Client: The target is flagellin from Alphaproteobacteria, possibly a single domain of it: MLLHRDPSEAYRRVDFDARVRGADSRQLVDLCLEQLAGSLGRAIYADSHRDNGAKSAALTRSVAALTALELGVDRSNPTGPALLQLYQSARASILDSVLRFDAPRLEQIRQDFIEIRQALLSGSSN

The starting nanobody is: QVQLVESGGGLVQVGGSLRLSCVVSGSTSNAVIMGWYRQAPGKRREMVADIFRSGNANYAGSVKGRFTISRDNAKKTSYLQMNNVKPEDTGVYYCRLWLTDDYWGQGTQVTVSS

A model of the two together, with the target as the first chain:
């Protein structure tokens, strides 16, 4: 348990913070979805290289991205409750991987959220 | 124009099984998720199950282990297999396509009787 921050992690954190400052609520959702997919990819990569520190940090960032997405859900929007349930289901699966890492399951979740992000970008072209 | 047509609803005895189908016509290029929702009399519409193009599915706690959602992307069809039905499963079942655009079917009645 004597892990300290990976320099790459510190850089990614700073870049994410700078982008959030300039974003509207749609842009914030997009950034959180990007962070979720990226962090899951990093967790899978870290696991394949037996880097438990990087894996744990990446899983933590995935959960943090989901927390931000959940907090941003507009419950007055008819789609809000369904989005919340999708985020909560993903959270549960990620937390299960903390105990028994399941790379195929996390990759499936990662791909599903990439599709969600792409659909939201397509809708913004209306 | 996108249209959703549900079928398979009807009367089913407690403990029995029923299979609902939803056929989609029109473009579904923005439809990432196919879902099933239900509404009992006097209650709000609630999610039952949803499924991504990948086949990854999510379920309400009340139906987990009893209901199975599936989709055939080639046929633009989703299915809800309802096993071991209970009286609380009675309601109108709606097919949904979403994300970004949000399309609903007209609903099909499921009535669970003893």
């Amino acid at each position: 348990m004597l892990l300290h921050r990976d320099p790459s992690e510190a850089y990614r954190r700073v870049d994410f913070d700078a982008r959030v400052r300039g974003a509207d609520s749609r842009q914030l959702v997009d950034l959180c979805l990007e962070q979720l997919a990226g962090s899951l990819g990093r967790a899978i990569y870290a696991d394949s290289h037996r880097d438990n520190g990087a894996k744990s940090a990446a899983l933590t960032r995935s959960v943090a991205a989901l927390t931000a997405l959940e907090l941003g859900v507009d419950r007055s929007n008819p789609t809000g409750p369904a989005l919340l349930q999708l985020y909560q289901s993903a959270r549960a699966s990620i937390l299960d991987s903390v105990l028994r890492f399941d790379a195929p399951r996390l990759e499936q979740i990662r791909q599903d959220f990439i599709e969600i992000r792409q659909a939201l970008l397509s809708g913004s072209s209306n | 124009q996108v249209q959703l047509v549900e079928s398979g609803g009807g009367l089913v005895q407690v403990g029995g099984s029923l299979r609902l189908s939803c056929v989609v016509s029109g473009s579904t290029s923005n439809a990432v998720i196919m879902g099933w929702y239900r509404q009992a009399p006097g209650k709000r519409r609630e999610m039952v199950a949803d499924i991504f193009r990948s086949g990854n599915a999510n379920y309400a706690g009340s139906v987990k282990g009893r209901f199975t959602i599936s989709r055939d992307n080639a046929k633009k069809t989703s299915y809800l297999q309802m096993n071991n039905v209970k009286p609380e499963d009675t309601g109108v079942y709606y097919c949904r396509l979403w994300l970004t655009d949000d399309y609903w079917g007209q609903g099909t009645q499921v009535t669970v009787s003893s």

Consultant: Every structure and every effect on binding here comes from computer prediction, not measurement.

Client: What does p.Asn58Ser do to the nanobody, numbering sequentially along each chain?

Consultant: Predicted binding is stronger, and this mutant becomes the current lead. In CDR2, Asn58 only grazes the target's Leu86 and Ser89, whereas serine hydrogen-bonds to the backbone of Gln85. The binder's Ser54 also gains contact with target Gln108, including a backbone hydrogen bond. The shorter side chain may let the loop settle closer.

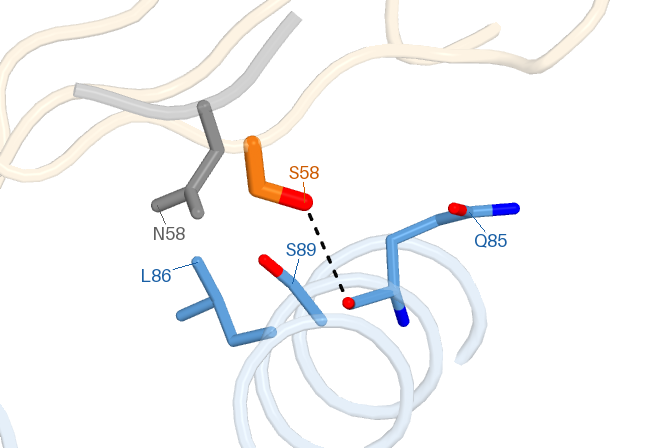
The p.Asn58Ser site beside Gln85, Leu86 and Ser89, with the old side chain gray, the new one orange and target residues blue. In every panel, a dashed line is a polar contact in that particular model; some don't hold up in repeat predictions, and the text doesn't count them.

Client: What about p.Arg96Met in CDR3?

Consultant: It makes predicted binding much weaker. Arg96 hydrogen-bonds to the target's Thr79, and with methionine no reliable complex emerges. Methionine is long but cannot donate that bond, which may explain the loss.

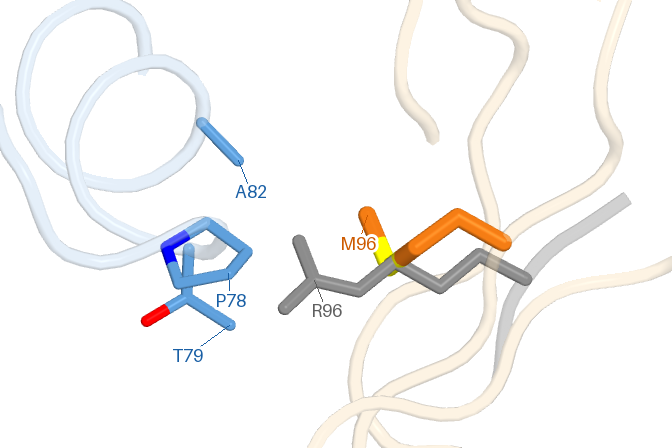
The p.Arg96Met site with target Pro78, Thr79 and Ala82.

Client: And p.Asn56Asp + p.Arg96Gln?

Consultant: Predicted binding is far weaker, with no dependable placement. In the current lead, Asn56 of CDR2 hydrogen-bonds to target Arg105 and Asp112 and rests against Gln108. Aspartate could repel Asp112, while glutamine lacks the charge and reach of Arg96 near Thr79. Either could be responsible.

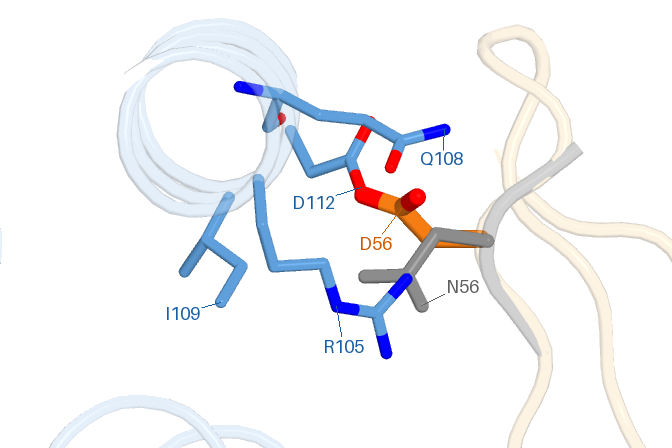
The p.Asn56Asp mutation laid onto the lead's pose, near target Arg105, Gln108 and Asp112.

Client: How does p.Ser54Asn fare in CDR2?

Consultant: Much weaker binding is predicted. Ser54 lies against the target's Gln108, with a backbone hydrogen bond there, and also bonds to Asp112. Asparagine leaves the docking uncertain; it is polar too, but perhaps too bulky here.

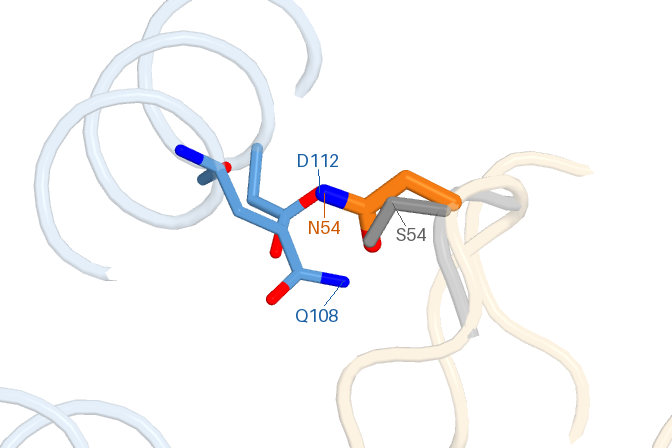
The p.Ser54Asn mutation laid onto the lead's pose, beside target Gln108 and Asp112.

Client: And p.Ser54Ala at the same position?

Consultant: Predicted binding is again far weaker, without a trustworthy pose. Alanine is small but has no hydroxyl to offer the target's Asp112. Taken with asparagine, this suggests that the site needs both small size and hydrogen bonding.

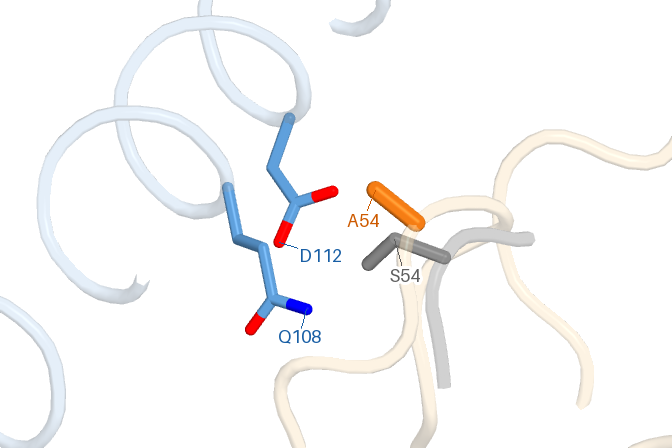
The p.Ser54Ala site with target Gln108 and Asp112.

Client: What happens with p.Tyr59Arg + p.Leu99Gly?

Consultant: Predicted binding is weaker. At CDR2 position 59, tyrosine and arginine alike just brush the target's Gln85. In CDR3, Leu99 sits against target Ile116, while glycine keeps no lasting contact. Losing that hydrophobic contact is a plausible cause, though the mutations are not separated.

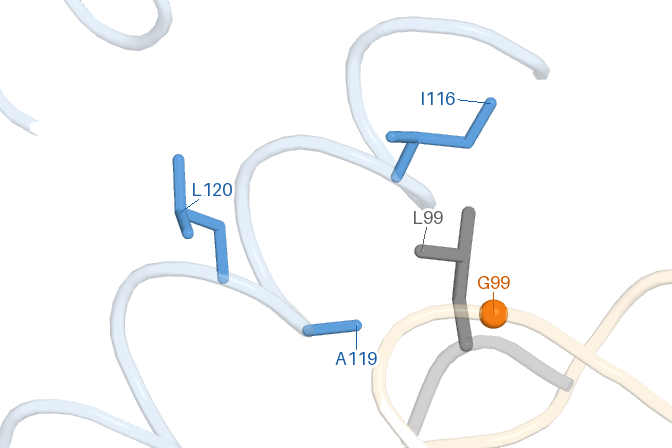
The p.Leu99Gly site with target Ile116, Ala119 and Leu120.

Client: What about p.Phe52Tyr + p.Trp98Glu?

Consultant: This pair leaves predicted binding much weaker and the complex poorly defined. Phe52 of CDR2 nestles against the target's Leu86, Asp112 and Ile116, and Trp98 of CDR3 covers Thr79, Ala82, Leu83 and Leu86. A hydroxyl and a negative charge could each be costly on this largely nonpolar helical surface.

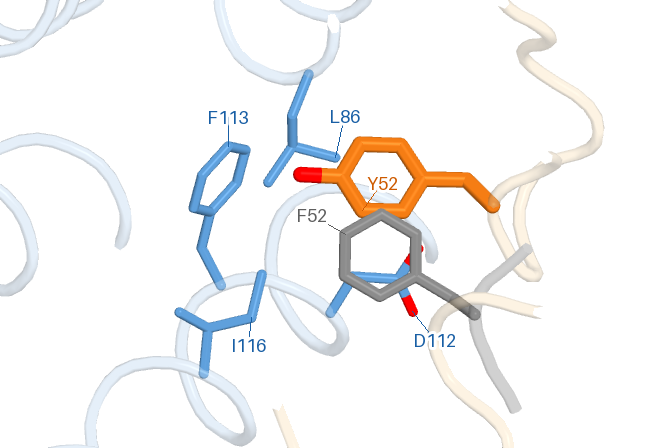
The p.Phe52Tyr site with target Leu86, Asp112, Phe113 and Ile116.

Client: And p.Arg53Tyr + p.Ser58His, both in CDR2?

Consultant: Stronger binding is predicted, so this becomes the current lead. Arg53's salt bridge to the target's Glu115 gives way to a backbone hydrogen bond between Tyr53 and that residue. Position 58 trades its bond to the Gln85 backbone for one from histidine to Asp112.

The pose shifts as well. The binder's Ala31 meets target Ala119, Phe52 reaches Glu115, and Arg96 bonds to the backbone of Pro78. Meanwhile, binder Val32 leaves Glu115 and Ser54 lets go of Gln108. The gain may reflect this overall reseating, and neither mutation can be credited alone.

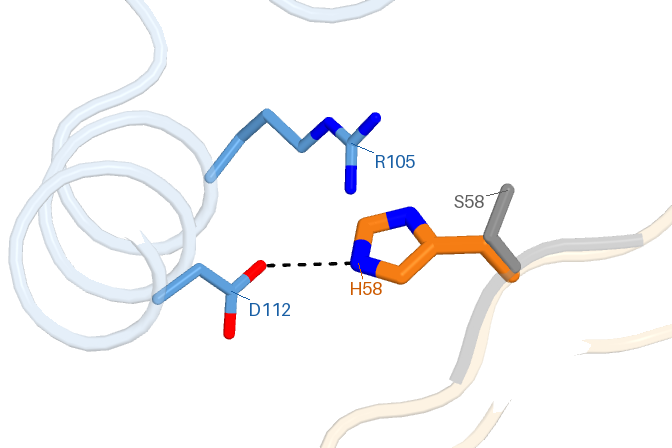
The p.Ser58His site near target Arg105 and Asp112, with the old binder laid onto the new pose.

Client: What follows from p.Phe52Leu + p.His58Val?

Consultant: Predicted binding becomes far weaker. Leucine keeps the target's Leu86 and Asp112 but misses Glu115 and Ile116, and valine touches Leu86 in place of histidine's bond to Asp112. Binder Ala31 and Asn56 lose their hold on Ala119 and Gln108 respectively, and Tyr53 now merely leans on Glu115. New hydrogen bonds from Ser54 to target Asp112 apparently cannot compensate.

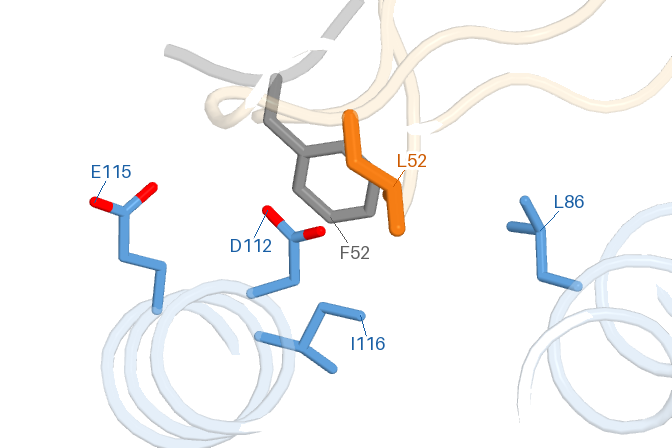
The p.Phe52Leu site with target Leu86, Asp112, Glu115 and Ile116.

Client: How about p.Phe52His?

Consultant: The prediction is for much weaker binding, with no convincing arrangement. Histidine retains a ring, but a smaller, more polar one, probably a poor match for the target's Leu86 and Ile116.

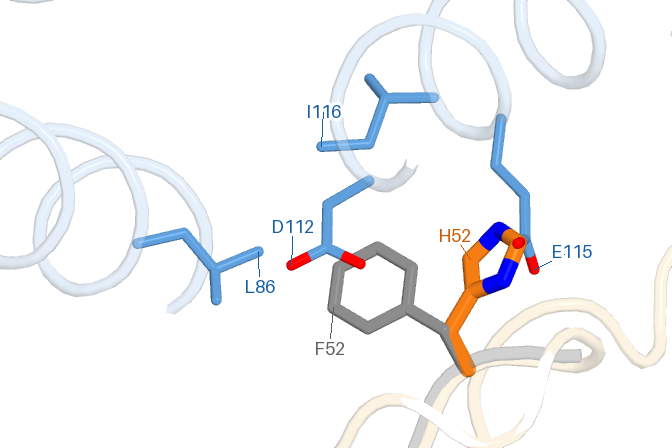
The p.Phe52His mutation laid onto the lead's pose, among target Leu86, Asp112, Glu115 and Ile116.

Client: What does p.Asp102Gln do in CDR3?

Consultant: It gives far weaker predicted binding and no reliable pose. Asp102 rests against the target's Thr79, and glutamine is longer and uncharged. That modest contact does not explain so large an effect.

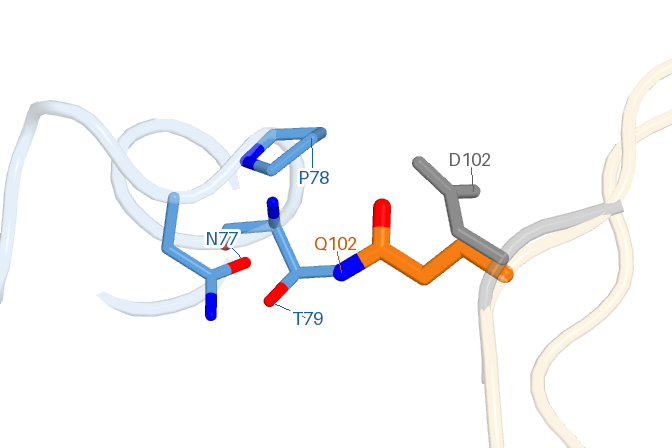
The p.Asp102Gln mutation laid onto the lead's pose, near target Asn77, Pro78 and Thr79.

Client: And p.Phe52Pro?

Consultant: Predicted binding is much weaker. The nanobody docks differently, with proline against the target's Tyr45, away from phenylalanine's partners. Proline removes the aromatic ring and constrains the backbone, which may distort CDR2.

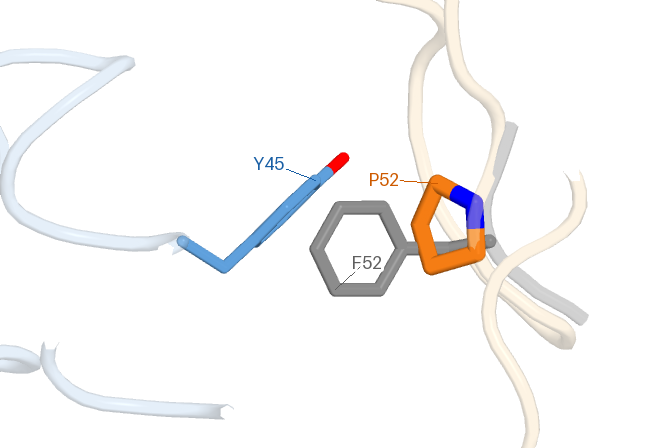
The p.Phe52Pro site near target Tyr45, with the old binder laid onto the new pose.

Client: What about p.Phe52Tyr by itself?

Consultant: Predicted binding is far weaker here too, and the placement is uncertain. The only addition is a hydroxyl, so the space among the target's Leu86, Asp112, Glu115 and Ile116 seems to suit a plain phenyl ring closely.

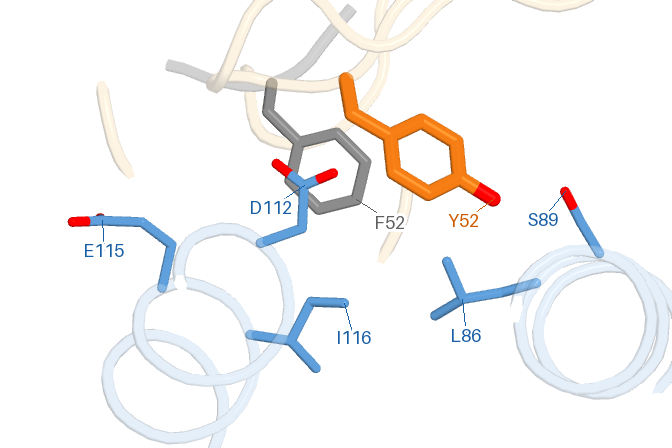
The p.Phe52Tyr site with target Leu86, Ser89, Asp112, Glu115 and Ile116.

Client: How does p.Tyr53Ile + p.Leu99Ile turn out?

Consultant: Much weaker binding is predicted, with no settled complex. In the current lead, Tyr53 has its backbone bond with target Glu115, and Leu99 lies against Ile116 and Ala119. Isoleucine branches next to the backbone and might disturb either loop, but the blame cannot be assigned.

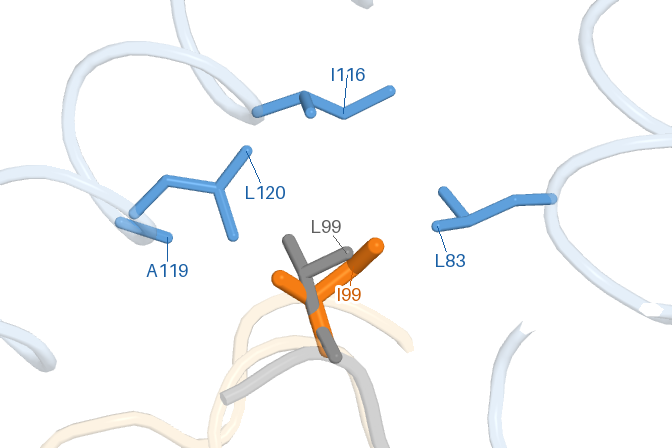
The p.Leu99Ile site with target Leu83, Ile116, Ala119 and Leu120.

Client: And p.Trp98Val?

Consultant: Predicted binding ends up far weaker. Tryptophan spans the target's Thr79, Ala82, Leu83 and Leu86, while valine scarcely reaches Ala82. The binder's Ile33, Ser54 and Leu99 pick up Ile116, Glu115 and Leu83 respectively, but Ala31 and Thr100 lose Ala119, and Asp102 loses Thr79. Hydrophobicity without breadth seems insufficient.

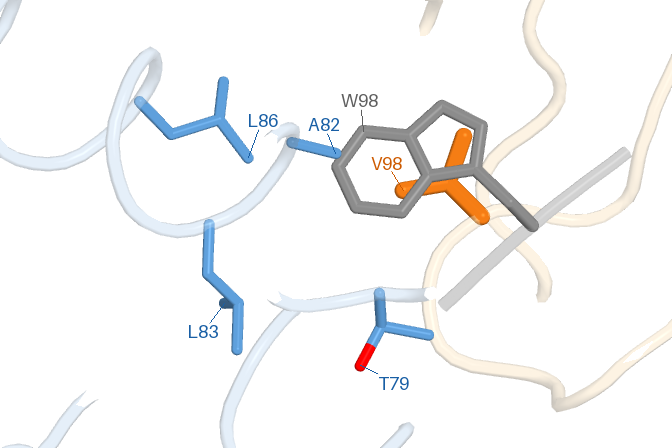
The p.Trp98Val site with target Thr79, Ala82, Leu83 and Leu86.

Client: What about p.Ser54Asp + p.Asn56Arg?

Consultant: The pair makes predicted binding much weaker, leaving no credible pose. Ser54 now only skims the target's Asp112 and Glu115, but aspartate would bring like charge close to both. Arginine may be too long to reproduce Asn56's fit against Gln108 and its bond to Asp112. Either or both could matter.

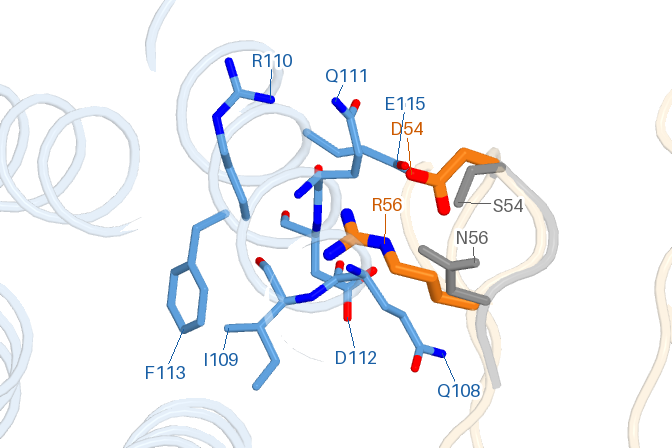
The p.Ser54Asp + p.Asn56Arg mutant laid onto the lead's pose, near target Gln108, Gln111, Asp112 and Glu115.

Client: Which design is best overall?

Consultant: The one carrying p.Arg53Tyr + p.Asn58His relative to the start, reached by way of Ser58. Its predicted binding is stronger than the starting nanobody's, with moderate confidence in the interface.

Its sequence is: QVQLVESGGGLVQVGGSLRLSCVVSGSTSNAVIMGWYRQAPGKRREMVADIFYSGNAHYAGSVKGRFTISRDNAKKTSYLQMNNVKPEDTGVYYCRLWLTDDYWGQGTQVTVSS

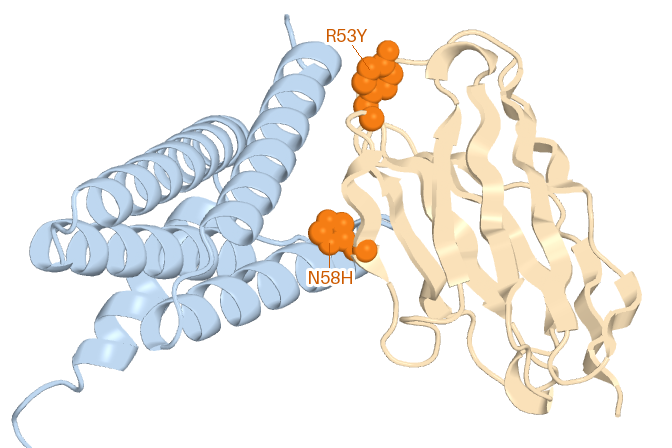
The whole final complex, with the target pale blue, the binder pale orange and side chains that differ from the start as orange spheres.

Client: So what does this target want from a binder?

Consultant: The predictions favor broad hydrophobic cover of its helices: Trp98 over the target's Thr79, Ala82, Leu83 and Leu86, Phe52 against Leu86 and Ile116, and probably Leu99 against Ile116 and Ala119. Around that core they favor hydrogen-bond partners, with Asn56 and His58 at the target's Asp112 and Arg96 at the Pro78 backbone. They also favor keeping the binder's small, polar Ser54 and its Asp102. Tyr53 does well alongside His58, so a salt bridge to target Glu115 appears dispensable.

They disfavor shrinking Trp98, making position 52 smaller or more polar, and putting methionine in place of Arg96. Acidic side chains near the target's Asp112 and Glu115 also look risky, though that evidence comes only from paired mutations.